Researcher: The target is the transcription regulator PadR N-terminal domain-containing protein: MKIENTKAQMRKGVLEYCILSILRDEDAYVAEILDTLKDAKLLVVEGTIYPLLTRLKNAGLLSYRWEESTSGPPRKYYGLTETGKLFLKELSSTWDDLHNAVTKVTTKKTKQDE

The starting nanobody is: EVQLVESGGGLVQPGGSLTLSCAASGSIFGIILMAWYRQAPGKKRELVAGIFSSGNIEYMDSVKGRFTISRDNAKNSVYLQMNSLRAEDTAVYYCAAIRYKDFRIRAYWGQGTLVTVSS

Folding the sequences together gives this model.
Amino acid sequence: MKIENTKAQMRKGVLEYCILSILRDEDAYVAEILDTLKDAKLLVVEGTIYPLLTRLKNAGLLSYRWEESTSGPPRKYYGLTETGKLFLKELSSTWDDLHNAVTKVTTKKTKQDE
Amino acid sequence: EVQLVESGGGLVQPGGSLTLSCAASGSIFGIILMAWYRQAPGKKRELVAGIFSSGNIEYMDSVKGRFTISRDNAKNSVYLQMNSLRAEDTAVYYCAAIRYKDFRIRAYWGQGTLVTVSS
């Protein structure tokens, strides 16, 4: 298995949480969501992002509106619903716990040398 | 998969009361949210009330004080007690369960139950 396949498999487990987190602070167009993920080195193909957005919208966690564009066709402008904000809060606690546990186990401190 | 079975809809006069029930079965491990949504003709589906596995509860503003969501974990069921019903509460009410398992969010929807508030 190539290292890029391993990275892709690890990323799949977090993408929905990342999308919700991006939209927590500001509504966004799909291109802005993709740019944020790319800047964070999370490789996302377009065929992956649209099914994820549709699934989250159908779960009632996101909504969108069409926004007119002077330079092209109208774009979908996504945001969290109130349910989505509460759901993200519940999920964030779980992810914080996981992050702390993994960091504690995988990060050696120099205290043992003391 | 999660199966959701709703009941309790019907015709009621303004000021009346109804209790909606939703029973969940199947692969129910990992359900984070059980909720009631409603959709009136020509309108978007909207959250009415939700109860999270943590016990946190959310209501839409127009139903606060009139509707109460509750949960019976032994029966894997949620209930919506609707009091002081108004004509604008007329809608199809849907039960929803949102599950987080194996890092995937999945939503399951019931068939809907019609509530009509009319003289």
């Amino acid at each position: 298995m190539k290292i890029e396949n391993t990275k892709a498999q690890m990323r799949k487990g977090v993408l929905e949480y990342c999308i919700l987190s991006i939209l927590r602070d500001e509504d966004a167009y799909v291109a802005e969501i993709l740019d944020t993920l790319k800047d964070a080195k999370l490789l996302v193909v377009e065929g992956t992002i649209y099914p994820l957005l549709t699934r989250l919208k159908n779960a009632g966690l996101l909504s969108y509106r069409w926004e007119e564009s002077t330079s092209g066709p109208p774009r979908k402008y996504y945001g969290l619903t109130e349910t989505g904000k509460l759901f993200l809060k519940e999920l964030s606690s779980t992810w914080d716990d996981l992050h702390n546990a993994v960091t504690k186990v995988t990060t050696k401190k120099t205290k043992q040398d003391e | 998969e999660v199966q959701l079975v709703e009941s309790g809809g019907g015709l009621v006069q303004p000021g009346g009361s109804l209790t909606l029930s939703c029973a969940a079965s199947g692969s129910i491990f990992g359900i984070i949210l059980m909720a009631w949504y409603r959709q009136a003709p020509g309108k978007k589906r909207e959250l009415v009330a939700g109860i999270f596995s943590s016990g946190n509860i959310e209501y839409m503003d127009s139903v606060k004080g009139r509707f109460t969501i509750s949960r019976d974990n032994a029966k894997n069921s949620v209930y919506l007690q609707m009091n002081s019903l108004r004509a604008e509460d007329t809608a199809v009410y849907y039960c929803a369960a949102i599950r987080y398992k194996d890092f995937r969010i999945r939503a399951y929807w019931g068939q809907g139950t019609l509530v009509t508030v009319s003289s």

Modeller: All structures and binding outcomes here are computed predictions, with no measurements behind them.

Researcher: Numbering each chain sequentially, what's the verdict on Ser54Tyr in the binder's CDR2?

Modeller: Unfavourable, with weaker predicted binding. Ser54 hydrogen-bonds to target Glu90, whereas tyrosine only rests against it, and binder Asn56 loses its bond to Glu90 too. The ring apparently can't make up for those polar contacts. The starting design remains the running best.

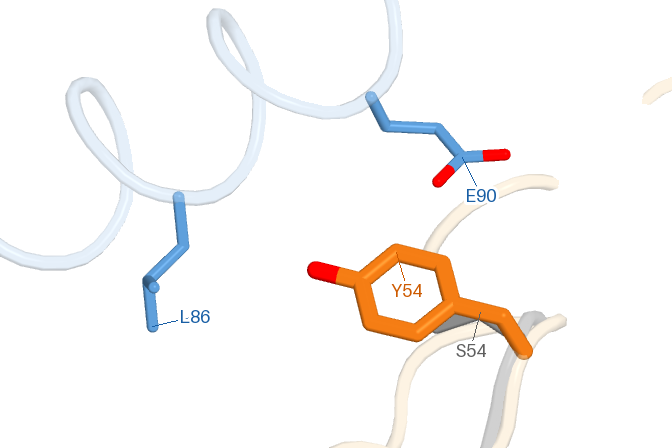
Ser54Tyr beside target Leu86 and Glu90, with the old side chain gray, the new one orange and target residues blue. Each close-up shows one of several predicted models, with close polar atoms joined by dashes; the text goes by what most predictions agree on, which may be fewer bonds.

Researcher: What does Ile32Trp + Phe52His + Ile105Asn do to affinity?

Modeller: It lowers predicted affinity sharply. The original residues, one from each CDR, all touch target Phe87, and the variant can't be placed reliably on the target. Disrupting that hydrophobic cluster is a plausible cause, though this round can't apportion the blame.

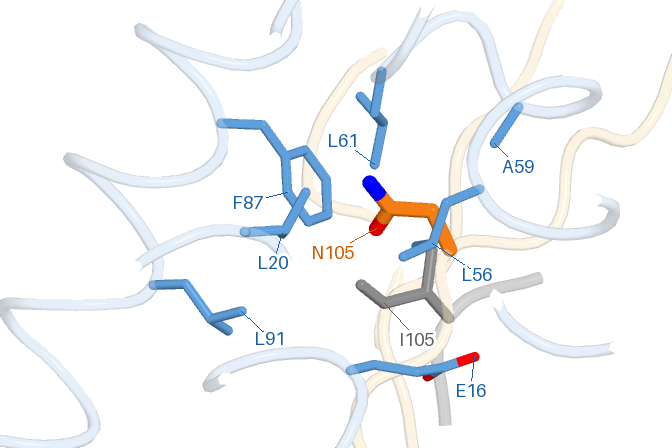
Ile105Asn, with the variant overlaid on the earlier pose, near target Glu16, Leu56, Leu61 and Phe87.

Researcher: Is Ile105Leu, in CDR3, likely to strengthen binding?

Modeller: No, it's predicted to weaken it greatly. Ile105 nestles against target Glu16, Leu56, Leu61 and Phe87, and its backbone hydrogen-bonds to Glu16. With leucine, no dependable binding mode emerges. The two side chains are similarly hydrophobic but branch differently, so shape seems to matter here.

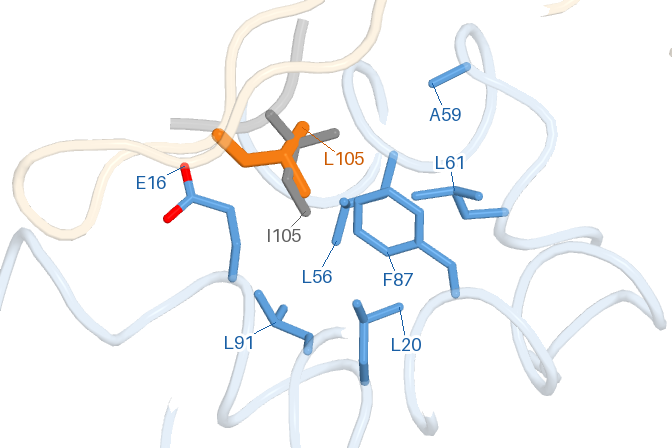
Ile105Leu among target Glu16, Leu56, Leu61 and Phe87.

Researcher: Does Ser54Arg improve complementarity at the interface?

Modeller: No, modelled binding is about the same. Arginine bonds to target Glu90 through its backbone, and adds a hydrogen bond to target Ser93 and a salt bridge with Asp97. Keeping polar contacts may be why it's tolerated where tyrosine isn't, but the extra ones bring no clear gain, so Ser54 stays.

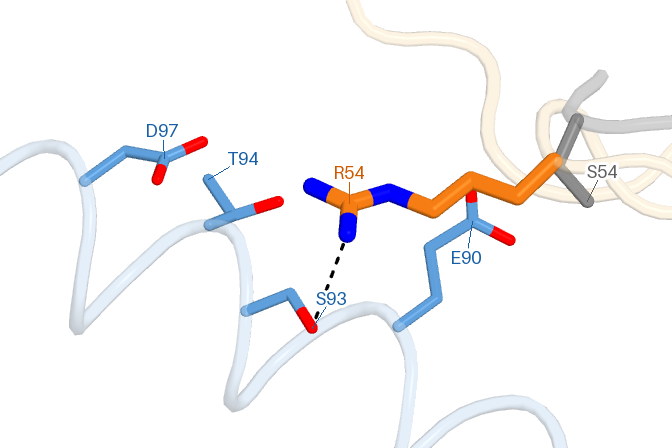
Ser54Arg with target Glu90, Ser93, Thr94 and Asp97.

Researcher: Would Ile32Lys + Asn56Glu + Ala107Gln bind any differently from the running best?

Modeller: Yes, more weakly, by prediction. Lys32 gains a hydrogen bond to target Thr94, and Gln107 bonds to the target backbone at Asn58 and Ala59. However, Glu56 gives up asparagine's bond to target Glu90. Putting an acid near that glutamate might outweigh the gains, but the three effects aren't separated.

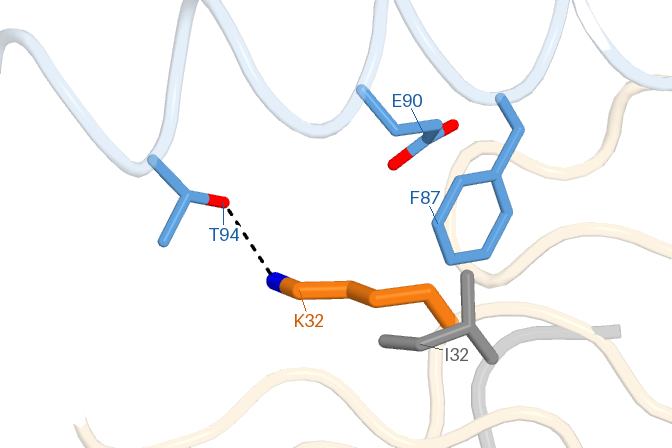
Ile32Lys beside target Phe87, Glu90 and Thr94.

Researcher: What's the verdict on Ile98Tyr, in CDR3?

Modeller: Unfavourable: computed binding weakens. Isoleucine sits against target Ala59 and Phe87. Tyrosine also reaches target Leu61 and Thr83 and hydrogen-bonds to the Ala59 backbone, but binder Ile105 loses its packing against target Glu16. The larger ring may unsettle the loop despite touching more of the target.

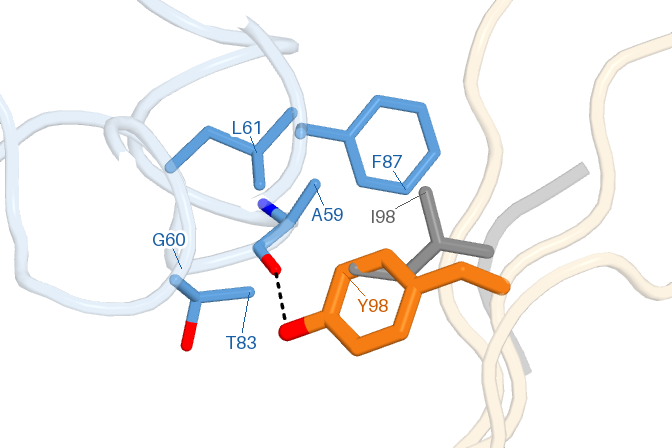
Ile98Tyr with target Ala59, Leu61, Thr83 and Phe87.

Researcher: What does Arg104Lys, also in CDR3, do to affinity?

Modeller: Nothing meaningful; predicted affinity holds steady. Arg104 lies near the positive charge of target Arg55. Lysine, also positive, only grazes target Glu16, while binder Glu58 picks up contact with target Thr83. Arg104 stays.

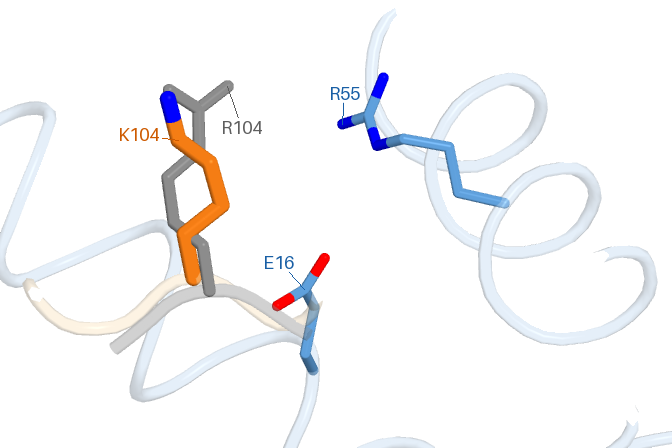
Arg104Lys near target Glu16 and Arg55.

Researcher: Is Ile105Trp likely to strengthen binding?

Modeller: No, it's expected to weaken it. Isoleucine's fit against target Leu56, Leu61 and Phe87 gives way to an uncertain placement of the binder. The drop is smaller than with leucine, so bulk alone can't explain both; the site seems to prefer isoleucine's particular shape.

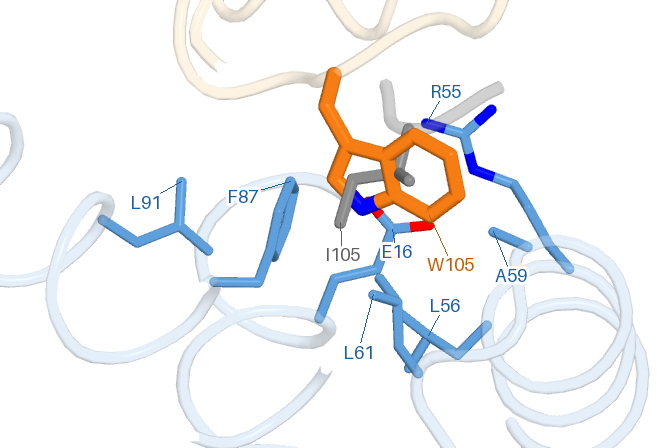
Ile105Trp among target Glu16, Leu56, Leu61 and Phe87.

Researcher: Does Glu58Leu, in CDR2, improve complementarity?

Modeller: Yes, predicted binding improves. Glutamate leans only on target Leu86, whereas leucine covers Glu82, Thr83 and Leu86 along the same helix. It probably helps both by adding nonpolar contact and by removing a negative charge near target Glu82. Leu58 is carried forward in the new running best.

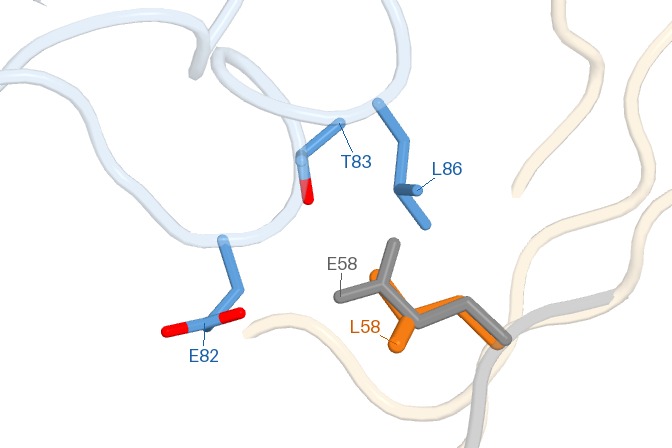
Glu58Leu against target Glu82, Thr83 and Leu86.

Researcher: Would adding Ile98Leu leave binding any different from that running best?

Modeller: No, essentially no different in the prediction. Leucine keeps the contacts with target Ala59 and Phe87 and adds Leu61. Binder position 98 thus tolerates the very swap that position 105 doesn't. Without a clear gain, this variant isn't kept.

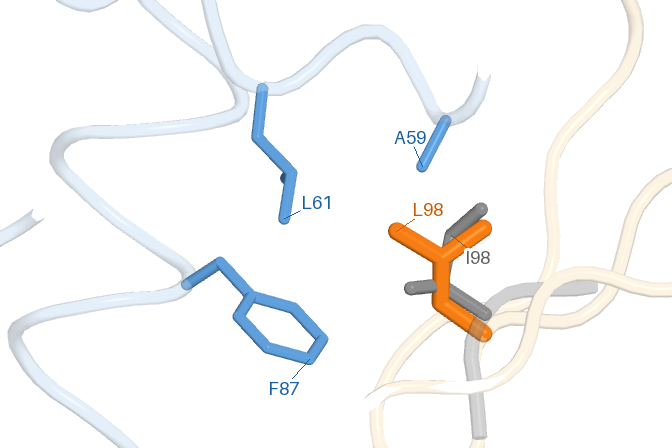
Ile98Leu beside target Ala59, Leu61 and Phe87.

Researcher: What's the verdict on Phe52His by itself?

Modeller: Very unfavourable, with much weaker predicted binding. This CDR2 phenylalanine lies across target Leu86, Phe87 and Glu90, and histidine leaves no trustworthy arrangement of the complex. A smaller, polar ring is probably a poor cover for that largely hydrophobic stretch of helix.

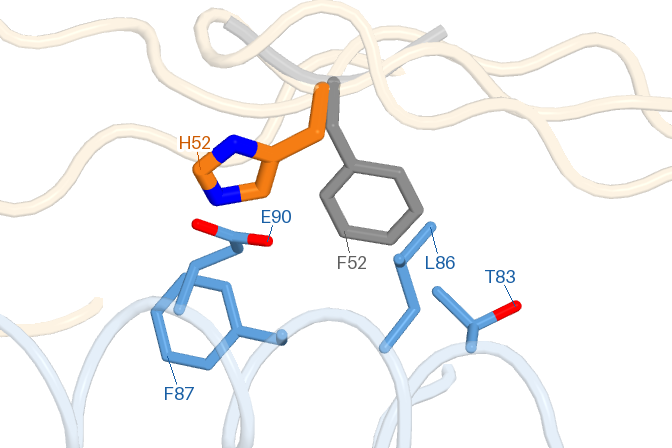
Phe52His with target Thr83, Leu86, Phe87 and Glu90.

Researcher: What does Leu33Glu + Phe52Lys + Phe103Asp do to affinity?

Modeller: It lowers computed affinity severely. Binder Leu33, in CDR1, and Phe52 both touch target Phe87, while Phe103, in CDR3, meets target Gly13, Trp95 and Leu98. With all three charged, the binder finds no convincing position. Burying charges on nonpolar surfaces is likely costly, though each one's share is unknown.

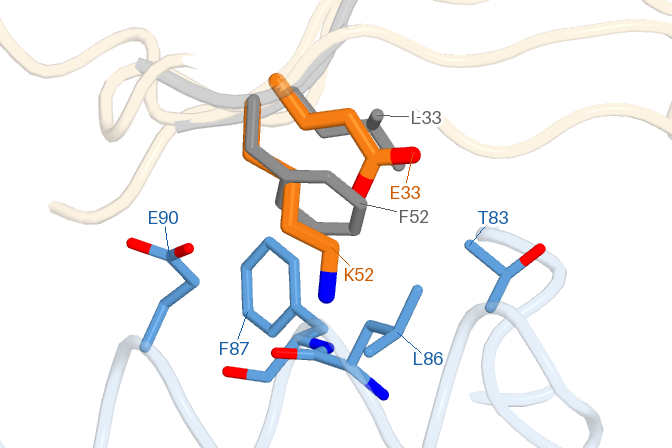
Phe52Lys and Leu33Glu, with the variant overlaid on the earlier pose, near target Leu86, Phe87 and Glu90.

Researcher: Is Asn56Tyr, in CDR2, likely to strengthen binding?

Modeller: No, it's predicted to be neutral. In the running best, Asn56 only brushes target Glu90, and tyrosine settles against target Leu86 instead. That looks like one peripheral contact traded for another, and Asn56 stays.

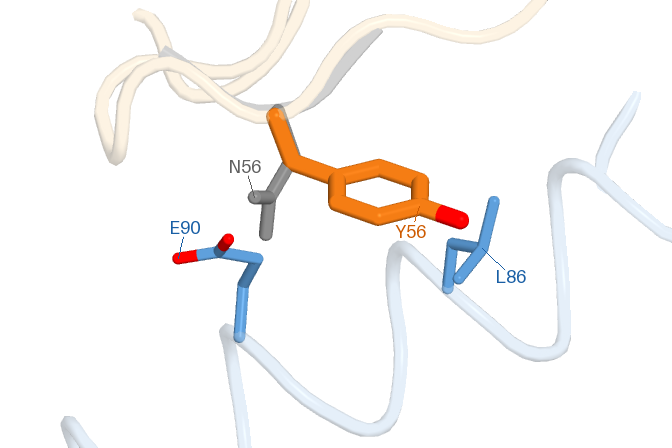
Asn56Tyr near target Leu86 and Glu90.

Researcher: Does Ile98His improve complementarity?

Modeller: No, modelled binding becomes far worse. Isoleucine contacts target Ala59 and Phe87, but the histidine variant's placement is too uncertain to describe. Taken with tyrosine and leucine, this suggests the patch prefers an aliphatic side chain to a ring bearing polar atoms.

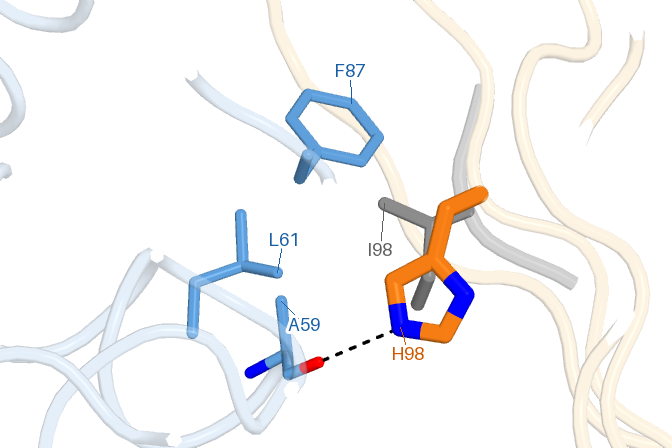
Ile98His beside target Ala59, Leu61 and Phe87.

Researcher: Would Tyr100Phe + Phe103Ile + Ile105Asn bind any differently from the running best?

Modeller: Yes, far more weakly, as predicted, and without a reliable docked structure. Within CDR3, it removes the hydroxyl that can bond to target Trp95, replaces the ring against target Trp95 and Leu98, and makes position 105 polar. Given its other results, position 105 is a suspect, but any of the three could contribute.

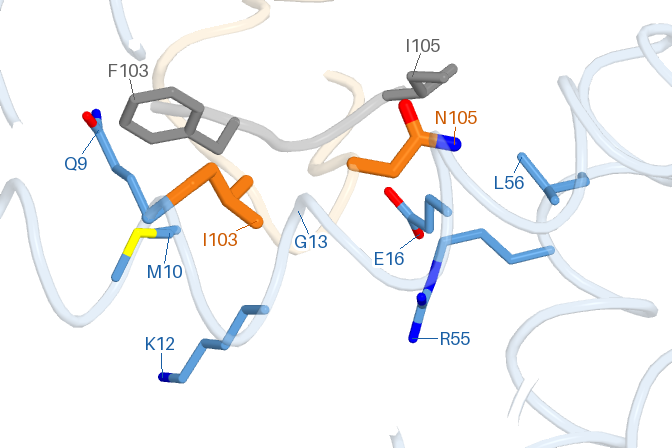
Ile105Asn and Phe103Ile with target Gln9, Gly13, Glu16, Arg55 and Leu56.

Researcher: What's the verdict on Arg104His?

Modeller: Neutral. Predicted binding is essentially unchanged. Arginine only skims target Glu16 in this design, and histidine makes glancing contact with target Gln9, Lys12, Gly13 and Glu16. As with lysine, little seems to be gained or lost, so Arg104 remains.

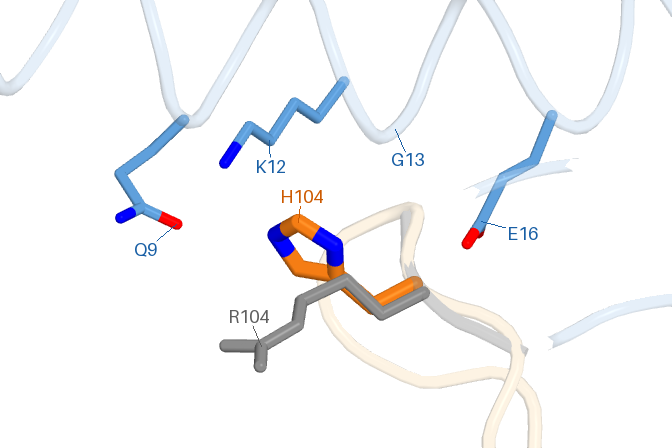
Arg104His near target Gln9, Lys12, Gly13 and Glu16.

Researcher: What does Ile32Arg, in CDR1, do to affinity?

Modeller: It raises predicted affinity. Isoleucine rests on target Phe87 and Glu90; arginine keeps the Phe87 contact and hydrogen-bonds to target Thr94. Its hydrocarbon stem and polar tip plausibly suit that mixed surface. Lysine reaches Thr94 too, but its companion substitutions obscure its effect.

Other contacts shift as well. Binder Arg104 engages target Gln9 and Lys12, and binder Ile98 reaches target Leu61, while binder Leu33 and Phe103 lose touch with target Phe87 and Gly13, respectively. Arg32 joins Leu58 in the running best.

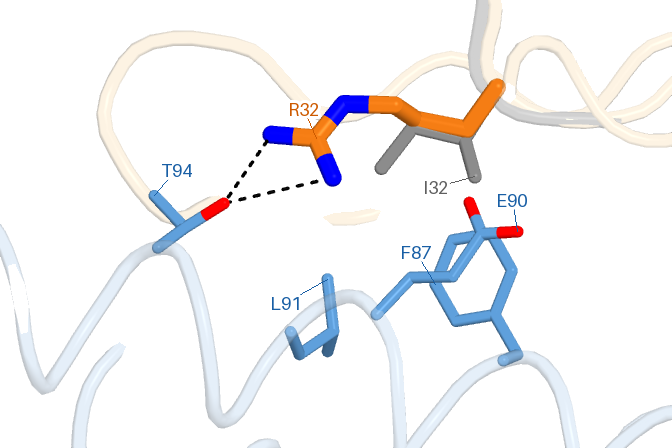
Ile32Arg with target Phe87, Glu90, Leu91 and Thr94.

Researcher: Is Phe29Ser + Ile98Leu + Arg99Gln likely to strengthen binding?

Modeller: Yes, stronger binding is predicted. Leu98 touches target Ala59, Leu61 and Phe87 just as isoleucine does, and binder positions 29, in CDR1, and 99, in CDR3, make no consistent contact before or after. Binder Ile105 gains contact with target Leu91, but the contacts don't clearly explain the improvement. Ile98Leu alone is neutral in the earlier background, so no single substitution earns the credit. All three are carried forward.

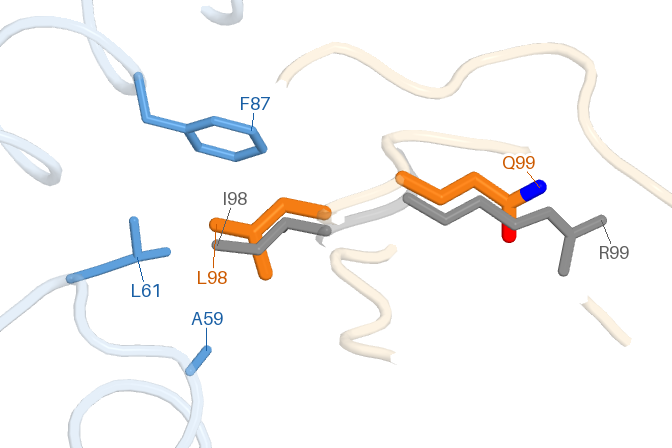
Ile98Leu and Arg99Gln with target Ala59, Leu61 and Phe87.

Researcher: Does Arg32Phe + Phe103Gln + Arg104Glu improve complementarity?

Modeller: No, predicted binding falls steeply, leaving no credible binding mode. In the running best, binder Arg32 and Arg104 form salt bridges with target Glu90 and Glu16, respectively, and binder Phe103 lies against target Thr94, Trp95 and Leu98. This round removes one positive charge, reverses the other and swaps the Phe103 ring for an amide. Any of these could hurt, and none is kept.

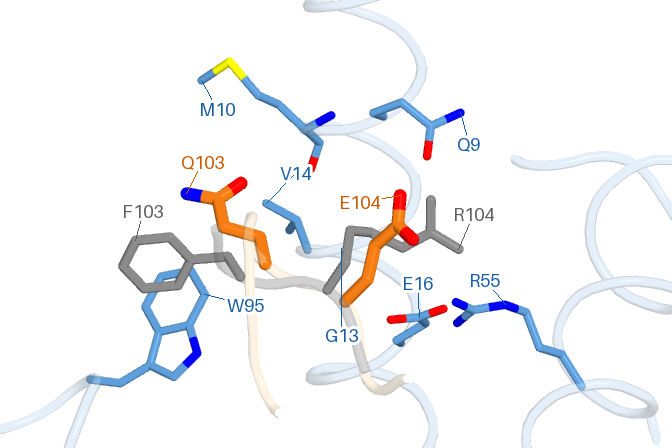
Phe103Gln and Arg104Glu, with the variant overlaid on the earlier pose, near target Gln9, Glu16, Arg55 and Trp95.

Researcher: Which design is best overall?

Modeller: The one carrying Phe29Ser + Ile32Arg + Glu58Leu + Ile98Leu + Arg99Gln. It has a confidently modelled interface and is predicted to bind far better than the start. Its sequence is: EVQLVESGGGLVQPGGSLTLSCAASGSISGIRLMAWYRQAPGKKRELVAGIFSSGNILYMDSVKGRFTISRDNAKNSVYLQMNSLRAEDTAVYYCAALQYKDFRIRAYWGQGTLVTVSS

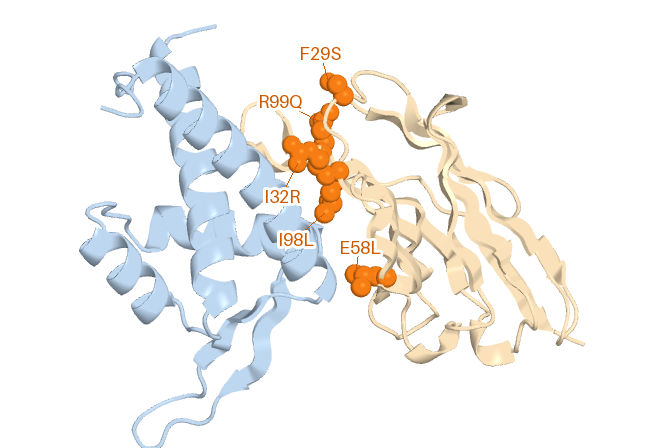
The whole final complex, with the target pale blue, the binder pale orange and side chains that differ from the start as orange spheres.

Researcher: So what does this target want from a binder?

Modeller: The predictions favour a closely fitted hydrophobic core around target Phe87. On the binder, that means phenylalanine at 52, isoleucine or leucine at 98, and isoleucine at 105. Binder Tyr100 and Phe103 extend the interface to target Trp95 and look worth keeping, though they're only changed in combinations.

Around that core, the predictions favour leucine at binder position 58, against target Glu82, Thr83 and Leu86, and arginine at 32, spanning target Phe87, Glu90 and Thr94. Target Glu90 also takes hydrogen bonds from binder Ser53 and Ser54. Binder positions 56 and 104 seem more forgiving, although the neutral swaps at 104 come before its salt bridge to target Glu16 appears.

They disfavour histidine at binder positions 52 and 98, tyrosine at 54 and 98, and even a conservative swap at 105. Charges in the hydrophobic core look risky too. Extra contacts alone don't ensure better predicted binding; the gains here all leave the core's fit largely intact.